# Mutating a minibinder against an Aquitalea zinc-binding protein

The target was a zinc-binding protein from Aquitalea involved in type VI secretion, or possibly one domain of it.

Target sequence: MRFVIRQGCRITGRGEVVEGMVDGPTLLGIPVSFIGAKVRCDVCNRIGVIAMAGPRGTLGQNNIKGKTLALSGDLVLCRCPVHPRLIHDCQEWQVAT

Starting 90-residue minibinder: GSNVRLLSAEITDDFIVVTLLYNGKTYTFEIDPEDVLDYSAVYSEYDDDEDVDIYFNFVLDDDGTLYADVYEVYYDSDEVYVIMFSLKAQ

The site on the target had a hydrophobic middle, formed by Ile35, Val49, Ala51, Met52 and Leu77. Around it lay a loop running from Met52 through Arg56 and the basic residues Lys38, Arg46, Arg79 and Arg85. The binder met this surface mainly with its strands.

All structures and binding outcomes here came from computation, and none was measured. Each mutant was made from the best design so far, called the working design, and compared with it.

1. With Y39I/D51S/V73K, computed binding went down sharply. The mutant could not be placed reliably on the target, so it had no new contacts to examine. Binder Tyr39 had touched target Gly54 and Arg85, while Asp51 had only grazed target Arg46 and Arg79. Binder Val73 had rested on target Val49, and a lysine may have suited that hydrophobic spot poorly, but the three effects could not be separated.

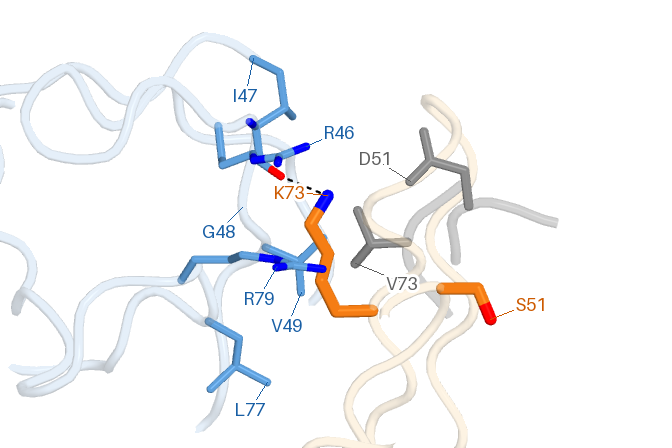
V73K and D51S are shown near target Arg46, Val49 and Arg79, with old side chains in gray, new ones in orange and target residues in blue. Dashes in these pictures mark polar contacts in a single prediction; the text follows the consensus of the predictions, so the two can differ.

2. Y71L/Y75D/D78Y also sent computed binding far down. Binder Leu71 kept the tyrosine's contacts with target Val49, Ala51 and Leu77 but no longer reached Ile35. Asp75 formed a salt bridge with target Arg46, and Tyr78 traded a backbone hydrogen bond to target Lys38 for packing against Lys38 and Val49. Thinner coverage of the hydrophobic middle may have contributed, and the new salt bridge did not rescue the combination.

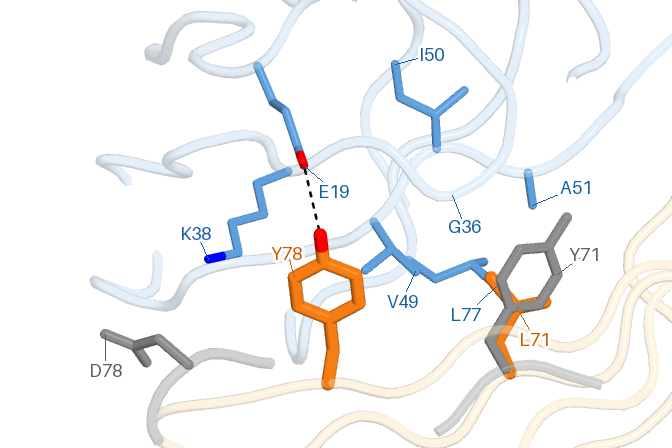
Y71L and D78Y are shown with target Lys38, Val49, Ala51 and Leu77.

3. Computed binding went down for Y39P/D78Y/M84Y. Binder Pro39 kept the backbone hydrogen bond to target Gly54 and lay against Ala53, Leu75 and Arg85. However, Tyr78 made no lasting contact, and Tyr84 gave up the methionine's packing on target Ile35. These losses may have outweighed anything the proline offered.

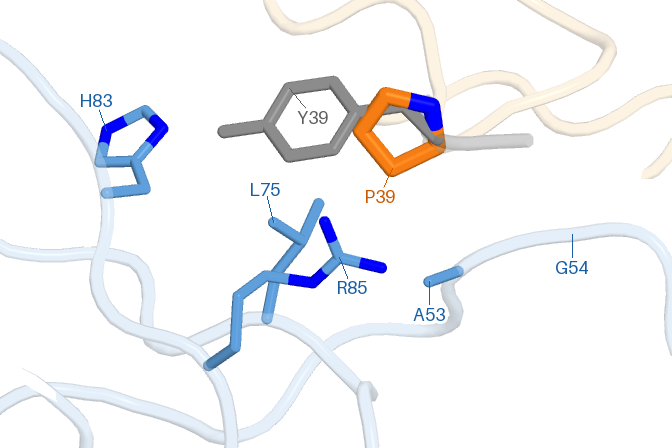
Y39P is shown with target Ala53, Gly54, Leu75 and Arg85.

4. Y39W left computed binding about the same. The larger ring spread over target Arg2, Ala53, Gly54, Pro55 and Gly73, and a backbone hydrogen bond to Arg85 replaced the one to Gly54. Elsewhere, binder Val42 came off target Leu77. A wider footprint brought no net benefit, so the starting sequence remained the working design.

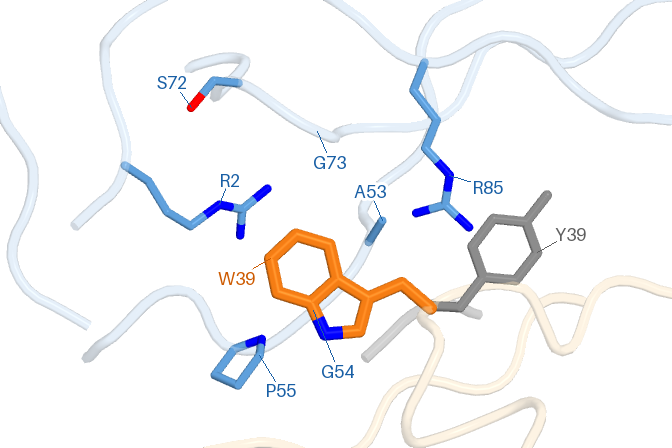
Y39W is shown with target Arg2, Gly54, Pro55 and Arg85.

5. With V52M, computed binding went up, and this mutant became the working design. Neither valine nor methionine at binder position 52 made steady contact with the target, and binder Tyr46 actually lost its packing on target Arg79. The contacts did not explain the gain, which may have arisen within the binder's own fold.

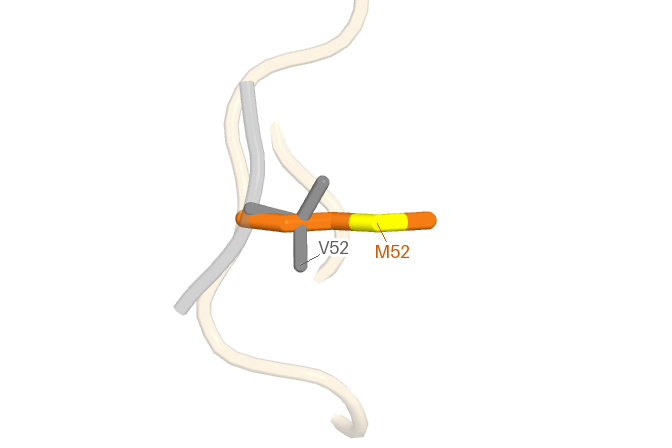
V52M is shown with no target residue close enough to be drawn.

6. A9L/S44D/D69S brought computed binding down. Binder positions 9 and 44 had no steady target contact before or after, and Ser69 lost the aspartate's faint touch on target Ile35 and Met52. Nearby, binder Asn57 slipped off target Ala51, and Tyr71 lost a hydrogen bond to the backbone of target Ile50. The harm may therefore have been indirect.

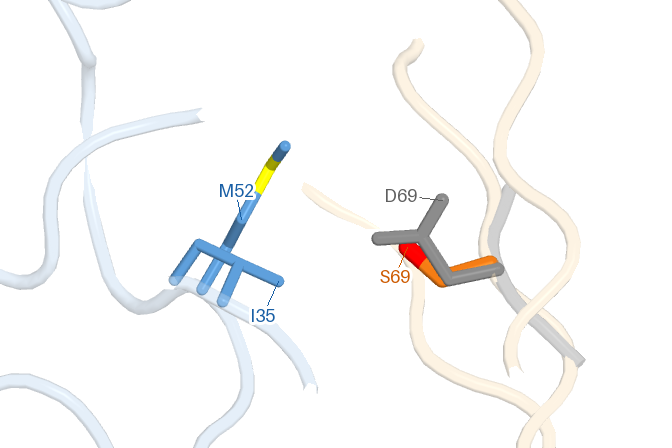
D69S is shown with target Ile35 and Met52.

7. After N57V, computed binding went down. Binder Asn57 had packed against target Ala51 while hydrogen bonding to the backbone of Met52. Valine kept Ala51 and added Leu77, but its side chain could not make that bond. This suggested that a well-placed polar group was worth more here than extra hydrophobic contact.

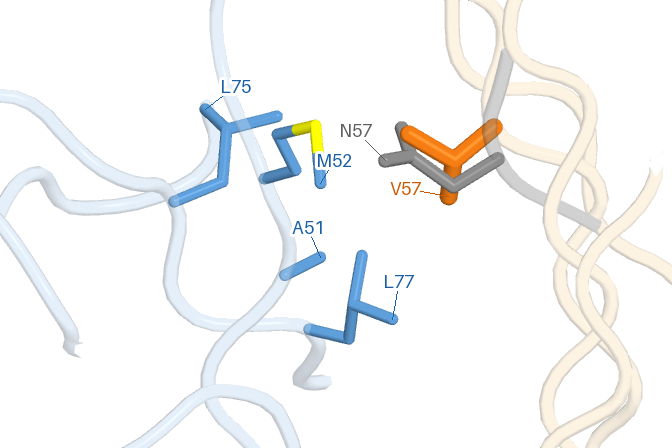
N57V is shown with target Ala51, Met52 and Leu77.

8. Y39S/V59M/Y71F sent computed binding up and became the new working design. Binder Ser39 kept the backbone bond to target Gly54 and hydrogen bonded to Arg85, where tyrosine had only packed. Met59 reached beyond target Met52 to Ala53, Gly54 and Arg56. Phe71 gave up the hydrogen bond to target Ile50 but added Ile35 and Gly36 to its hold on Val49, Ala51 and Leu77. Binder Asp38, Ser40 and Asp63 also gained hydrogen bonds, though no single mutation could be credited with the improvement.

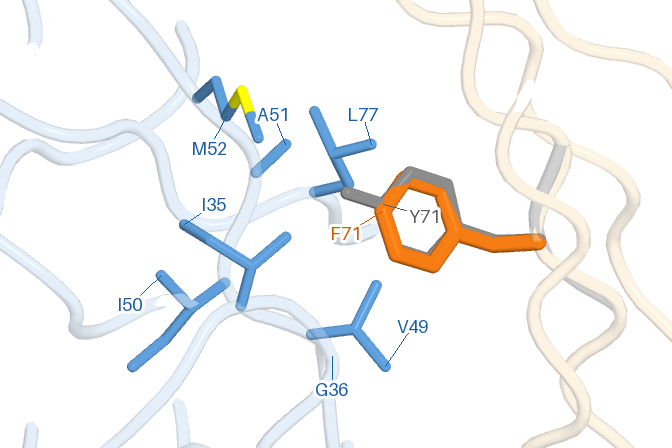
Y71F is shown with target Ile35, Gly36, Val49, Ala51 and Leu77.

9. Computed binding went down with N57Q. Glutamine made the same contacts as asparagine, with target Ala51 and the Met52 backbone. However, binder Asp38, Ser39 and Asp63 lost hydrogen bonds to target Arg85, Gly54 and Gln61, respectively. The extra methylene may have nudged the surfaces out of register, so length seemed to matter along with polarity.

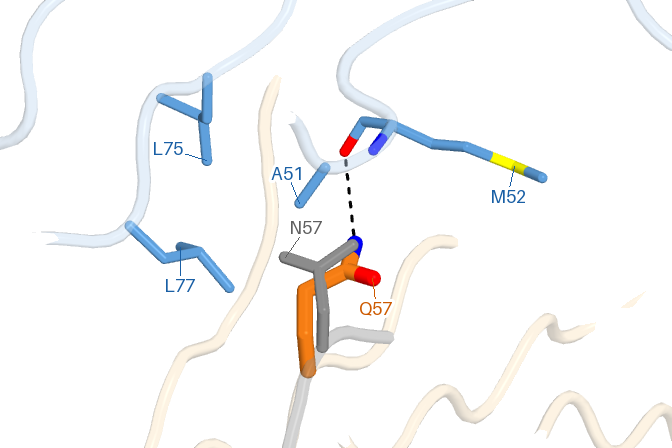
N57Q is shown with target Ala51 and Met52.

10. For S40A/M59V/S77D, computed binding held roughly level, and the working design was kept. Binder Ala40 lost the hydrogen bond to the backbone of target Met52, Val59 touched only Met52, and position 77 had no steady contact either way. Unless the effects cancelled, neither the serine's bond nor the methionine's longer reach was essential.

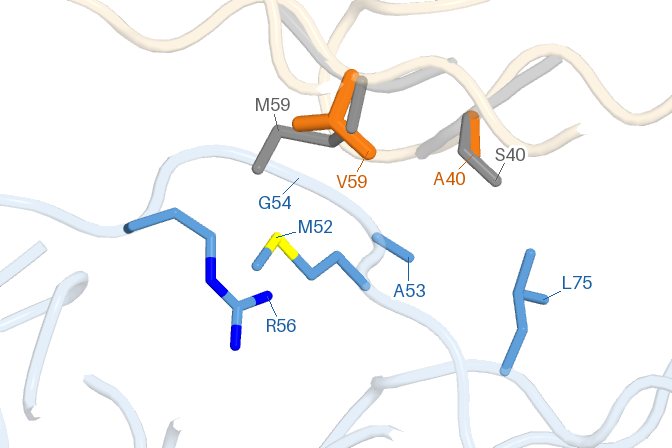
M59V and S40A are shown with target Met52, Ala53, Gly54 and Arg56.

11. D69N took computed binding down. Binder Asp69 had only brushed target Ile35 and Met52, and asparagine just brushed Met52. Farther away, binder Ser39, Tyr55 and Asp63 lost hydrogen bonds. The negative charge may have helped near a basic surface or within the binder, but the direct contacts offered little explanation.

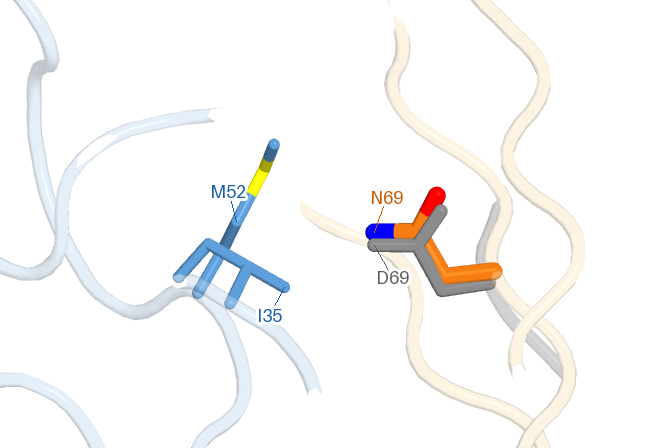
D69N is shown with target Ile35 and Met52.

12. Y75E made little difference to computed binding and was not carried forward. Binder Tyr75 had packed against target Arg46 and hydrogen bonded to the backbone of Ile47. Glutamate made no steady contact, even with that arginine nearby. The tyrosine's contacts thus appeared dispensable.

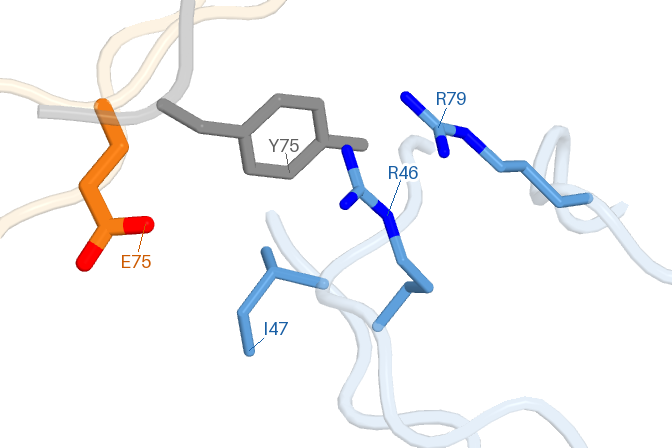
Y75E is shown with target Arg46, Ile47 and Arg79.

13. With S40P/F71I/Y75F, computed binding went down steeply. Binder Ile71 touched only target Val49, leaving behind Ile35, Gly36, Ala51 and Leu77. Pro40 exchanged the bond to target Met52 for packing on Ala53 and Leu75, while Phe75 stayed on Arg46 but lost the bond to Ile47. Both bonds had been lost before at little cost, which pointed to the missing ring at position 71, though proline could also have strained its loop.

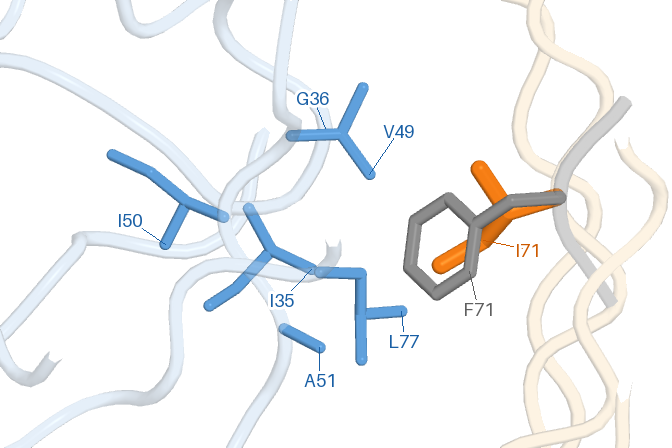
F71I is shown with target Ile35, Val49, Ala51 and Leu77.

14. Computed binding went down with D69Y. The tyrosine packed against target Ile35 and Met52 and hydrogen bonded to Thr68, far more than aspartate had done. Meanwhile, binder Asp38 and Ser39 lost their bonds to target Arg85, and Ser40 lost its bond to target Met52. Like serine and asparagine, tyrosine removed a negative charge, which may have mattered more than local packing.

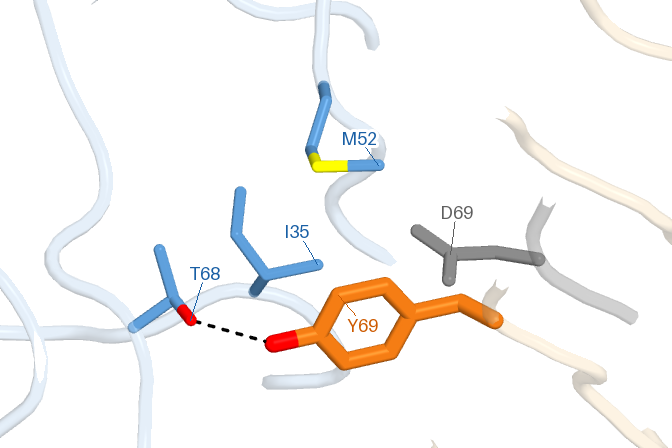
D69Y is shown with target Ile35, Met52 and Thr68.

15. S39N/M59Y/Y75E drove computed binding far down. Binder Asn39 preserved the bonds to target Gly54 and Arg85, Tyr59 touched only target Met52, and Glu75 barely reached target Arg46. Binder Asn57 and Asp61 also lost contacts with target Ala51 and Arg56. Since Y75E alone had been neutral and valine at 59 tolerated, a bulky ring beside the target loop was a plausible cause, although Asn39 could not be excluded.

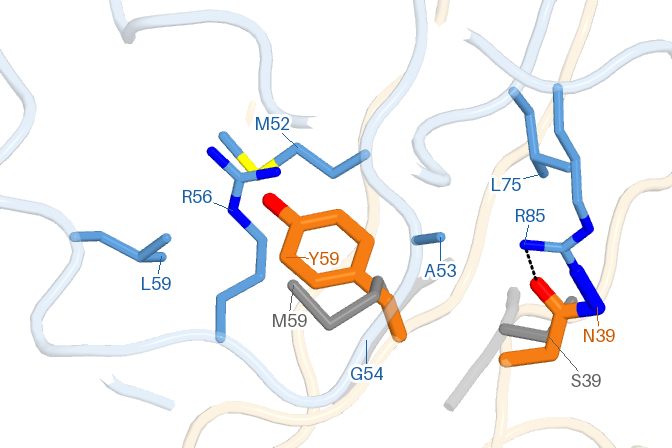
S39N and M59Y are shown with target Met52, Gly54, Arg56 and Arg85.

16. After D61E, computed binding stayed about where it was, and the aspartate was retained. Binder Glu61 kept the hydrogen bond to the backbone of target Arg56, added one to Gly57, and shifted its packing from Arg56 to Pro55. Binder Asp63, Thr65 and Tyr67 lost bonds to target Gly60 and Gln61, perhaps offsetting that addition.

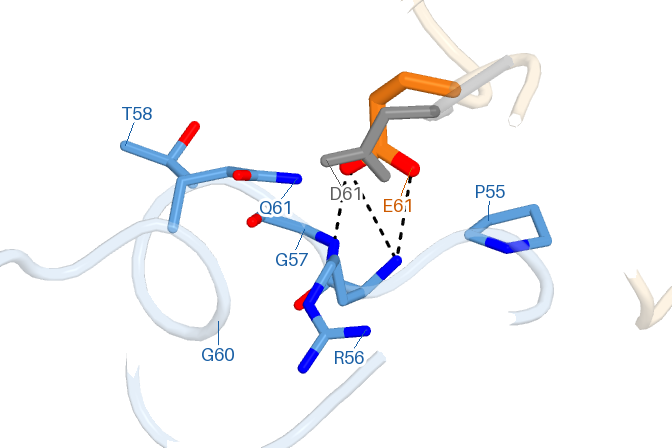
D61E is shown with target Pro55, Arg56 and Gly57.

17. A68I left computed binding essentially unchanged and was not adopted. Neither side chain had steady contact with the target, consistent with a position facing away from it. Binder Asp62 came off target Pro55 at no evident cost.

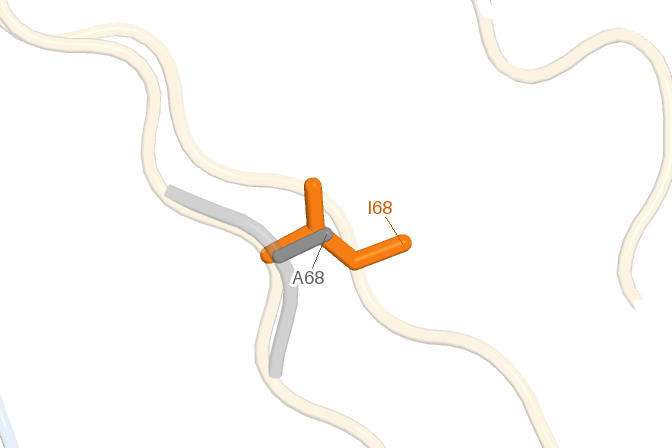
A68I is shown with no target residue near enough to be drawn.

18. Computed binding was about the same for S40A/Y55F/Y75E, so the working design stood. Binder Phe55 still packed against target Leu77 and Cys78, without the hydroxyl's bond to the Cys78 backbone. Ala40 rested on target Ala53 instead of bonding to Met52, and Glu75 again made no steady contact. At position 55, the ring appeared to be enough.

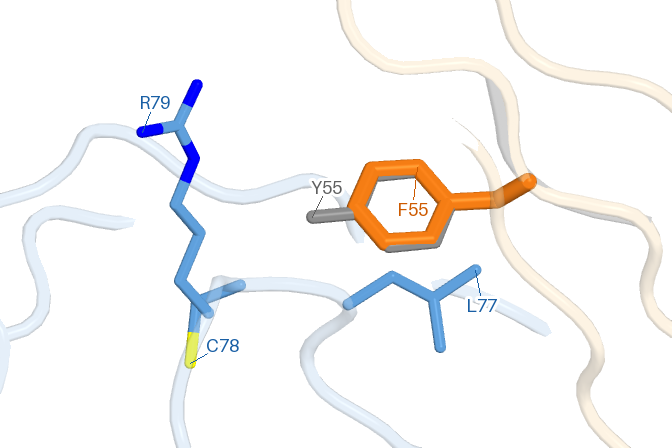
Y55F is shown with target Leu77, Cys78 and Arg79.

The best design overall was mutant 8, which carried Y39S/V52M/V59M/Y71F relative to the start. Its computed binding was higher than the starting design's, and its interface was predicted with confidence.

Final sequence: GSNVRLLSAEITDDFIVVTLLYNGKTYTFEIDPEDVLDSSAVYSEYDDDEDMDIYFNFMLDDDGTLYADVFEVYYDSDEVYVIMFSLKAQ

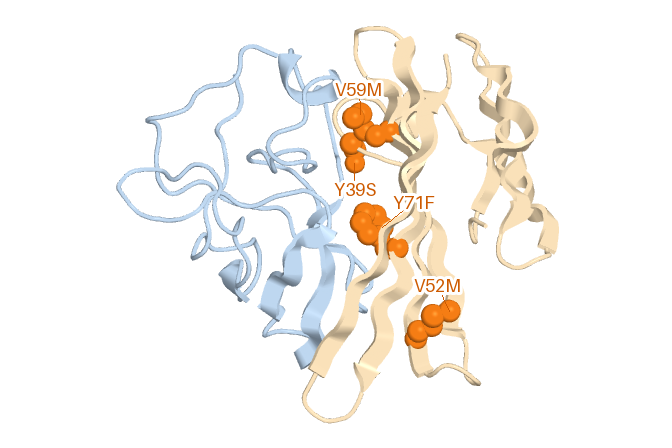
The final complex is shown with the target in pale blue, the binder in pale orange and the side chains that differed from the start as orange spheres.

The predictions favored an aromatic ring at binder position 71, spread across the target's hydrophobic middle. Mutants with leucine or isoleucine there fared far worse, although each carried other mutations. Around that ring sat an aromatic side chain at 55 on target Leu77, with Val73 on target Val49 and Met84 on target Ile35.

Along the target's Met52 loop, the predictions favored the short, polar Asn57 over valine or glutamine. They accepted methionine or valine at binder position 59 and either acid at 61, while Ser39 paired with target Gly54 and Arg85 in the best design. Binder Met52 and Asp69 were also preferred, despite making little or no contact, whereas positions 68 and 75 showed some tolerance.

The changes to avoid, by these predictions, were replacing Asn57 or Asp69 and, less certainly, removing the ring at 71 or placing one at 59. Added contacts alone were a poor guide, since bulkier side chains often gained local packing without raising computed binding.